# Designing a minibinder against a DUF488 domain-containing protein

The target was a DUF488 domain-containing protein from a Pseudobdellovibrionaceae bacterium.

Target sequence: MKNLKIYTVGYEGQNIDDFVAGLKKKRVKMIADLRKNPLSRKPGFSKRRLAAALESVGIDYRHYPGLGVPSEWRQRARAGKMTRPEMFRRYEKQILPKHQEELAEIMSGIARPGYALLCYEADASDCHRRSVTEAIQRRARGRVEVVDLRIPPPKTGAR

Starting minibinder sequence: MSEEEKRELAEHYFQKAREAGAKNLEDAMLIAKFWLEAAAKGMTKEEQREVYNMAYRKLKAAQ

Modelled complex:
């Protein structure tokens, strides 16, 4: 009767302290990091620092590099050599089918509330996390609801 | 695939669904479905159905 929920979130425009506080306020309990290479020039968002910040507030962290978009594809898209829709189509055809076990782990995790997929982009439609949630929804035949979380960005000149 | 192999696989997916903490049989079976499909390489559709039904019976009996 009641649908399972999977959440998504991006850290674009955020600092680490406000982002983590926002996740706690939204009752996130688990972050599945979908970045291929979780390196970030934004302080606190590289894998090790992000995991530690999440752990400090009781949020579990798991990294799924196999569900990431290859760096070469992202570079080609930035250079205009591949459109973003083409990149996501390739991801859905070539990456997702090879990582069915990871999708099963995610499906198991959403049995508990507060399971969120993470990548950079604020807008889920700009991120491969949309491809992941759509694949899960299709296989679950409407039993999984996707909730795109909005963490308010810090104000300019404010803390 | 032998009958024993099918029973072992069904037990494995039963345990995966129980460990996930699904609140009801429908959610537990959805989880088991994802695990079975992830491991379905080399299985016929009939074998998949048999294992799925074995897992269903285990999960129903555990309700």
């Amino acid at each position: 009767m009641k649908n399972l929920k999977i959440y998504t979130v991006g850290y674009e425009g955020q600092n680490i302290d406000d982002f983590v506080a926002g996740l706690k306020k939204k009752r996130v309990k688990m972050i599945a990091d979908l970045r291929k290479n979780p390196l970030s020039r934004k302080p606190g968002f590289s894998k090790r620092r992000l995991a530690a910040a999440l752990e400090s507030v009781g949020i579990d962290y798991r990294h799924y590099p196999g569900l990431g978009v290859p760096s070469e594809w992202r570079q080609r898209a930035r250079a205009g050599k591949m459109t973003r829709p083409e990149m996501f189509r390739r991801y859905e055809k070539q990456i997702l089918p090879k990582h069915q076990e990871e999708l099963a782990e995610i499906m198991s995790g959403i049995a508990r509330p507060g399971y969120a997929l993470l990548c950079y982009e604020a807008d889920a439609s700009d991120c491969h996390r949309r491809s992941v949630t759509e694949a899960i929804q299709r296989r679950a035949r409407g039993r999984v609801e996707v909730v795109d979380l909005r963490i308010p960005p810090p104000k300019t000149g404010a803390r | 695939m032998s009958e024993e192999e099918k029973r072992e696989l069904a037990e494995h997916y039963f345990q995966k669904a129980r460990e996930a903490g699904a609140k009801n049989l429908e959610d537990a079976m959805l989880i088991a479905k994802f695990w079975l499909e992830a491991a379905a390489k080399g299985m016929t559709k009939e074998e998949q159905r048999e294992v799925y039904n074995m897992a269903y019976r285990k999960l129903k009996a555990a309700q």

All structures and binding effects described here were computed, and none was measured in an experiment.

## Helix 2 and its surroundings

Round 1 made four changes to the starting binder: A to G at position 22, K to R at position 33, F to L at position 34 and W to D at position 35. Predicted binding was greatly reduced, and no reliable complex emerged. On binder helix 2, F34 had rested against target A104, M107, I136 and R139, while W35 had covered target E101, A104 and E105 and hydrogen-bonded to S108. Binder K33 had bonded to the target backbone at R139, and loop residue A22 had only grazed target A111. Removing both aromatic side chains and placing an acid near two glutamates was plausibly costly, although no single change could be blamed. The starting design remained the template, the best design so far on which each new round was built.

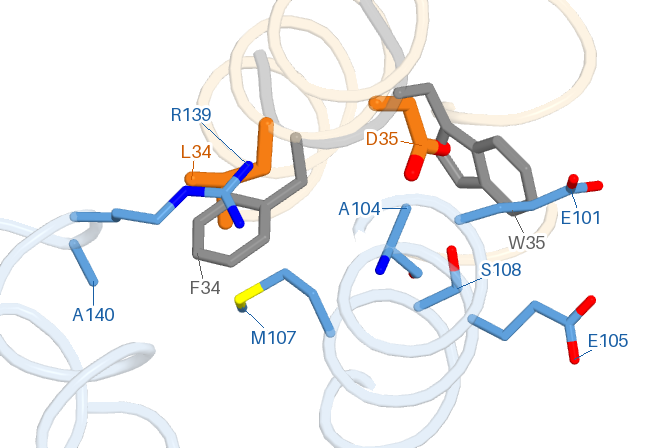
F to L at position 34 and W to D at position 35, overlaid on the earlier pose near target E101, A104, E105 and M107, with old side chains gray, new ones orange and target residues blue. The close-ups each come from a single predicted structure, whose polar contacts are dashed; only those that persist from model to model count as bonds in the text.

In round 2, A to V at position 32 improved the modelled interface. Neither side chain made a lasting contact with the target, but nearby on helix 2, F34 now also reached target L103, and A38 reached target E101. The larger valine may have adjusted the binder's own packing and seated the helix better. This variant became the template.

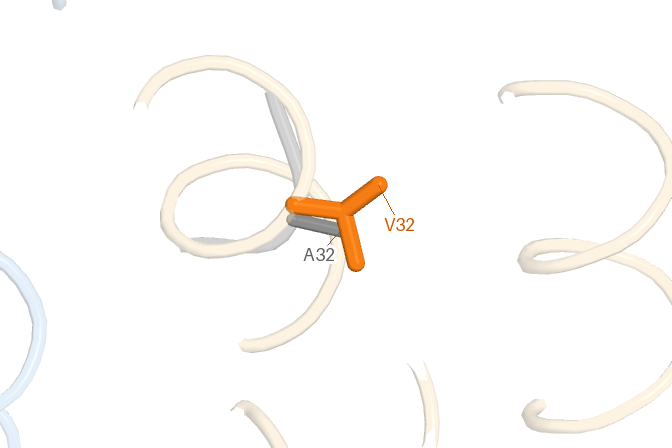
A to V at position 32, with no target residue close enough to show.

Round 3 tried E to K at position 5, and predicted binding was essentially unchanged. This helix 1 position stayed clear of the target with either charge. Binder F34 lost its contact with target L103 at no evident cost, and the template kept E5.

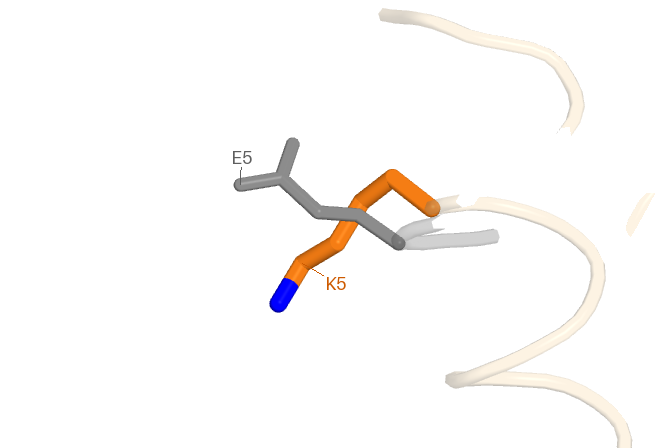
E to K at position 5, with no target residue within drawing range.

Round 4 combined E to A at position 19, A to D at position 20, I to V at position 31 and F to Y at position 34. The modelled interface deteriorated sharply, leaving no dependable binding position. In the template, the backbone at E19 and A20 in helix 1 had hydrogen-bonded to target R112, with A20 also touching S108. Binder I31 had lain against target M107 and S108. Valine shortened that side chain, while aspartate and tyrosine brought polar groups into close-fitting sites. Any of these could have contributed, and all four changes were dropped.

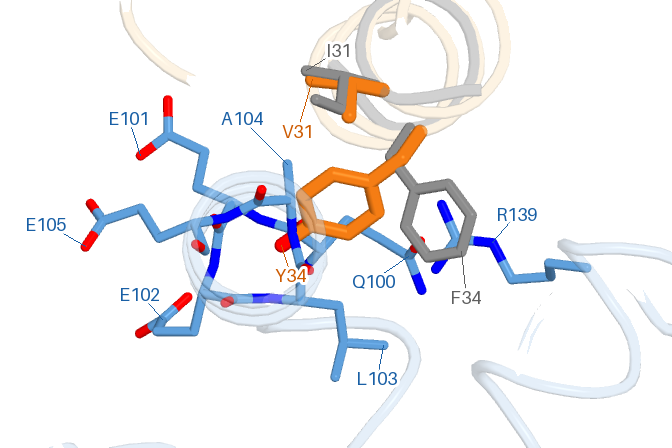
F to Y at position 34 and I to V at position 31, overlaid on the earlier pose near target L103, A104 and R139.

With Q to R at position 15 in round 5, predicted binding stayed about the same. Neither residue engaged the target from this part of helix 1, so the added charge had no obvious partner there. The change was not kept.

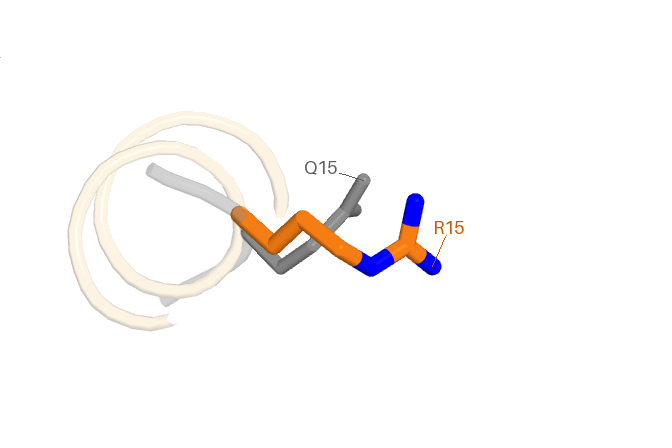
Q to R at position 15, with no target residue near enough to appear.

## The target's arginines and the patch around M107

After round 6 changed E to K at position 37, the binder was predicted to bind more weakly. E37, on helix 2, had formed a salt bridge with target R139. Lysine still touched that arginine, but an attraction had become a meeting of two positive charges, which probably explained the decline. The template retained E37.

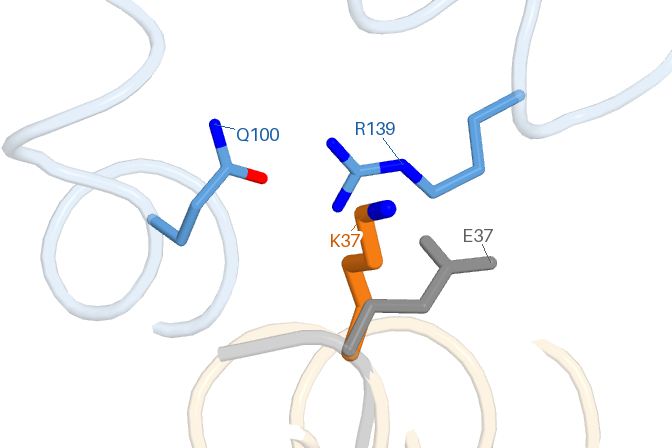
E to K at position 37, shown with target Q100 and R139.

Round 7 introduced E to K at position 19, A to S at position 20, E to R at position 26 and F to N at position 34. Predicted binding fell steeply, and the binder could not be placed with confidence. E26, on helix 2, had made a salt bridge with target R143, which arginine could not reproduce. Lysine at position 19 added positive charge near target R112, serine made position 20 more polar, and asparagine offered little to the largely nonpolar site of F34. These possible costs could not be separated, and the template stayed as it was.

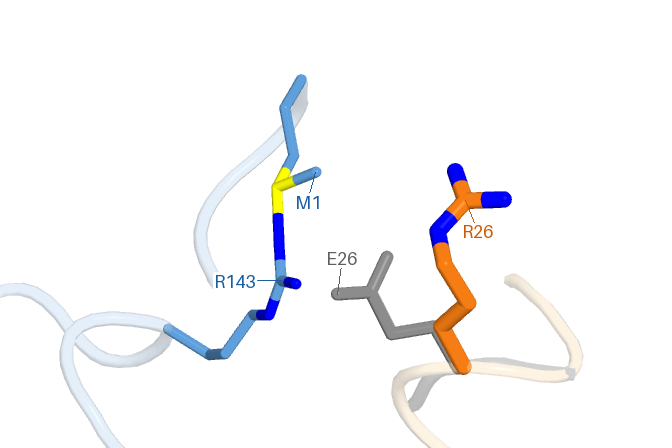
E to R at position 26, superimposed on the earlier pose beside target M1 and R143.

In round 8, the changes were G to W at position 21, L to Q at position 30, I to Q at position 31 and A to Q at position 38. The modelled interface deteriorated severely, with no trustworthy arrangement of the two proteins. Binder L30 had contacted target M107, A140 and R143, I31 had shared M107, and A38 had met target Q100 and E101. Glutamines would have made this nonpolar face much more polar. Tryptophan also added bulk to the loop, where G21 had just brushed target A111 and R112. Either effect could have mattered, and the variant was set aside.

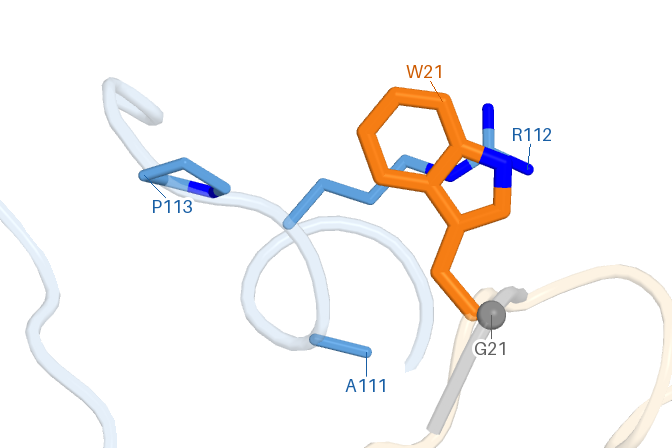
G to W at position 21, superimposed on the earlier pose near target A111, R112 and P113.

Round 9 changed only F to K at position 34, and the binder was predicted to bind far more weakly. No credible complex was found. The phenylalanine ring had sat among target L103, A104, M107, I136 and R139, and lysine probably fitted poorly because it brought a positive charge into greasy surroundings beside an arginine. One change at this position was thus enough to undo the modelled interface. F34 stayed.

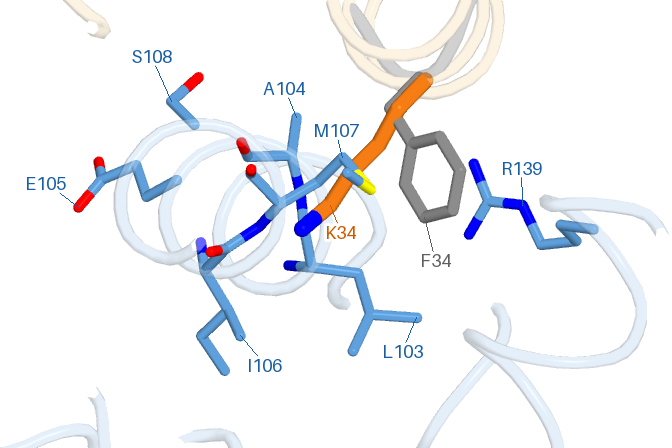
F to K at position 34, placed on the earlier pose near target L103, A104, M107 and R139.

## Helix 1, the loop and the site around position 34

Round 10 made four changes in helix 1: E to K at position 5, H to R at position 12, Y to F at position 13 and Q to R at position 15. Predicted binding was improved. None of these positions held a steady contact with the target before or after, and the new proximity of binder K33 to target R141 paired like charges, so the contacts did not explain the gain. The changes at positions 5 and 15 had each been neutral alone, leaving the other two or some combination as possible causes. All four entered the template.

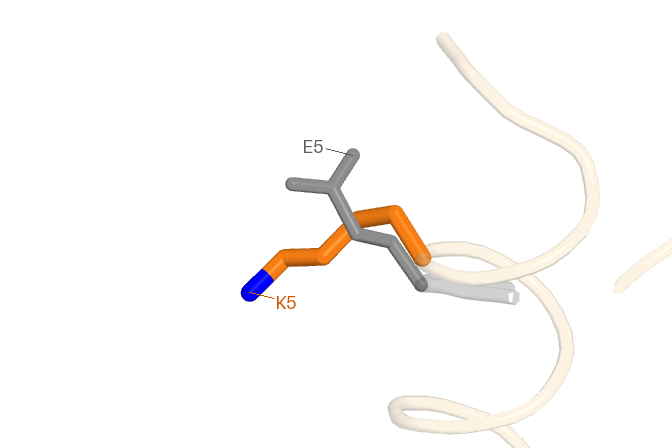
E to K at position 5, with no target residue close enough to draw.

Round 11 brought together E to I at position 19, A to Y at position 20, D to S at position 27 and L to R at position 30. The modelled interface deteriorated greatly, and the binder's position became uncertain. D27, on helix 2, had touched target L4 and formed a salt bridge with R143. Serine removed that negative charge, while arginine at position 30 replaced a nonpolar contact with a positive charge beside the same R143. That pairing looked unfavorable, but the two helix 1 changes near target R112 may also have contributed. None was carried forward.

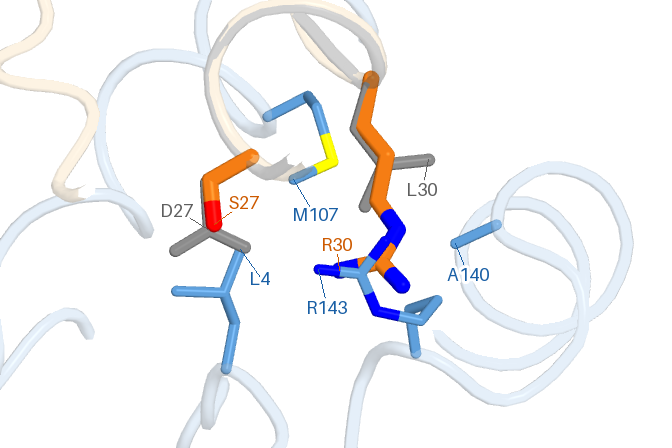
L to R at position 30 and D to S at position 27, overlaid on the earlier pose with target L4, M107, A140 and R143.

Changing F to M at position 34 in round 12 reduced predicted binding. Methionine still met target L103, A104, M107 and R139, but it did not reach I136. Binder L30 also lost contact with target M107, and binder E26 with target M1, which it touched in this template. A flexible nonpolar chain apparently filled the site less well than the broad, rigid ring, and the template kept phenylalanine.

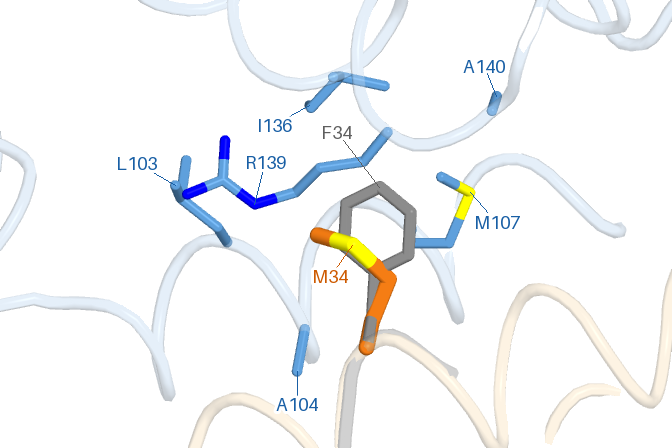
F to M at position 34, among target L103, A104, M107, I136 and R139.

Round 13 tested K to E at position 5, E to R at position 11, F to L at position 13 and A to P at position 22. Predicted binding was about level with the template's. The helix 1 positions remained out of contact, and proline in the loop skimmed target A111 much as alanine had. Binder E26 parted from target M1 without apparent penalty. The result suggested that K5 and F13 were not indispensable, though the template was left unaltered.

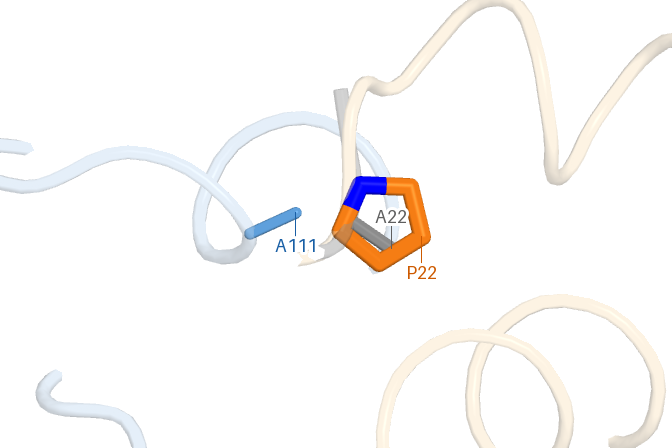
A to P at position 22, next to target A111.

In round 14, A to Y at position 20 caused the modelled interface to deteriorate. Tyrosine preserved the contact with target S108 and the backbone hydrogen bond to R112, and it also reached target G109. On helix 2, however, I31 lost target M107, F34 exchanged target L103 for A140, and K33 no longer sat close to target R141. The bulky ring may have shifted the binder, gaining a contact at the edge while loosening the center. Alanine was retained.

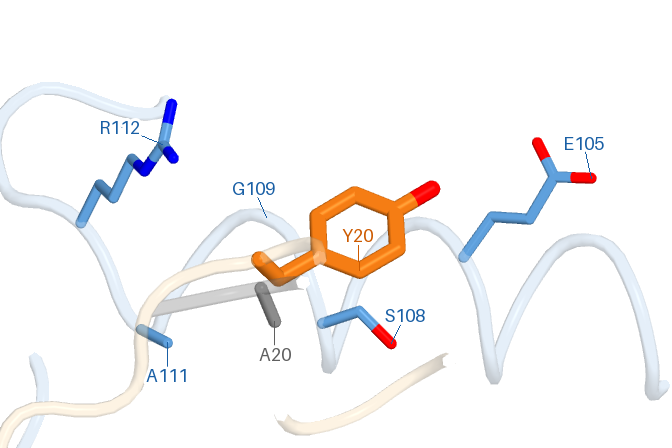
A to Y at position 20, shown with target S108, G109 and R112.

Round 15 combined E to Q at position 19, A to R at position 22, K to L at position 33 and F to L at position 34. The variant was predicted to bind much more weakly and had no convincing docked structure. Leucine at position 33 removed a like charge near target R141, but it also gave up the hydrogen bond to the backbone of R139. The changes at positions 19 and 22 made the region facing target A111 and R112 more positive. Losing the F34 ring was a likely contributor, as in round 1, although leucine was never tested there alone. The template was unchanged.

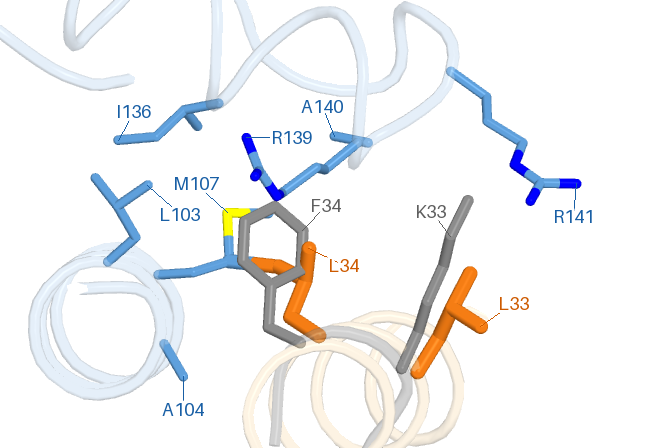
F to L at position 34 and K to L at position 33, overlaid on the earlier pose near target M107, I136, R139 and R141.

## Side chains along helix 2

Round 16 changed L to I at position 30, with no appreciable effect on predicted binding. Isoleucine met the same target residues, M107, A140 and R143, while binder E26 again lost target M1. The site seemed to accept either shape of a medium-sized nonpolar side chain. L30 stayed in the template.

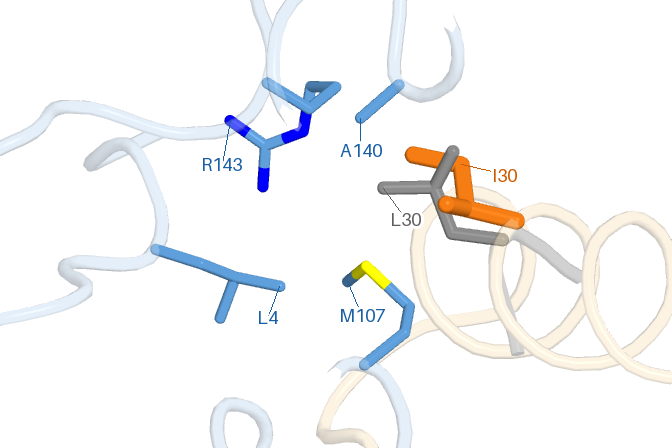
L to I at position 30, beside target M107, A140 and R143.

Predicted binding was also unchanged in round 17, which replaced E with Q at position 37. Glutamine lay against target R139 without the salt bridge. Binder K33 gained a packing contact with that arginine, and binder E26 lost target M1. Read alongside round 6, this suggested that avoiding a positive charge at position 37 mattered more than keeping the salt bridge. The change was not adopted.

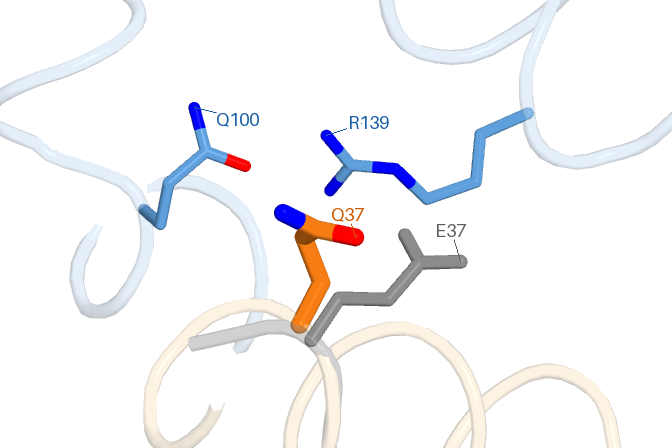
E to Q at position 37, shown with target Q100 and R139.

In round 18, F to I at position 34 greatly reduced predicted binding. Isoleucine still touched target A104, M107 and R139, but it missed L103 and I136, and binder I31 lost target M107. As with methionine, nonpolar character alone seemed insufficient, and the shorter, branched side chain apparently left even more of the site unfilled. The template kept F34.

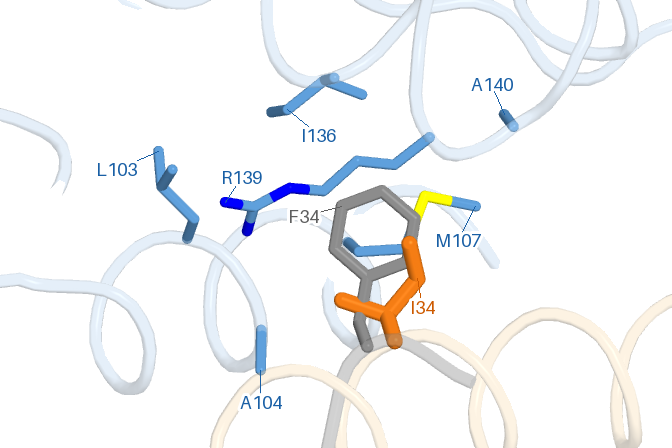
F to I at position 34, among target L103, A104, M107, I136 and R139.

## The interface as a whole

The best design overall was the template from round 10. It carried V32 from round 2 together with K5, R12, F13 and R15. Its complex was modelled with confidence, and it was predicted to bind far more tightly than the starting design, although none of these changed residues made steady contact with the target.

Final minibinder sequence: MSEEKKRELAERFFRKAREAGAKNLEDAMLIVKFWLEAAAKGMTKEEQREVYNMAYRKLKAAQ

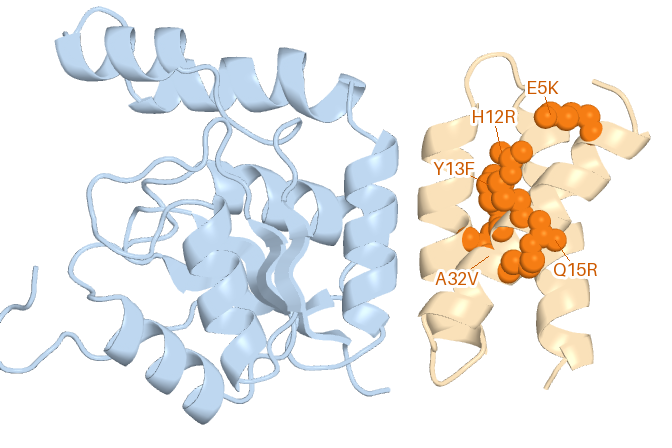
The whole final complex, with the target pale blue, the binder pale orange and side chains that differ from the start as orange spheres.

The predictions favored a binder that presented a nonpolar helix face to the target around A104 and M107. The clearest preference was for phenylalanine at position 34, spanning target L103 to I136, where methionine, isoleucine and lysine each reduced predicted binding. Beside it, position 30 accepted leucine or isoleucine. I31 and W35 completed the central surface and A38 extended it, though these were only ever changed in groups.

At the edges, the predictions favored alanine over bulky tyrosine at position 20, and glutamate or glutamine over lysine at position 37. The best design also kept the salt bridge from D27 to target R143 and the hydrogen bonds from K33 to target R139 and from the helix 1 backbone to target R112, whose individual worth was not established. The modelled results argued against polar or charged groups in the nonpolar center, a positive charge at position 37 facing target R139, and extra bulk at position 20. They favored preserving the contact face and seeking gains in the residues that supported it, as with valine at position 32.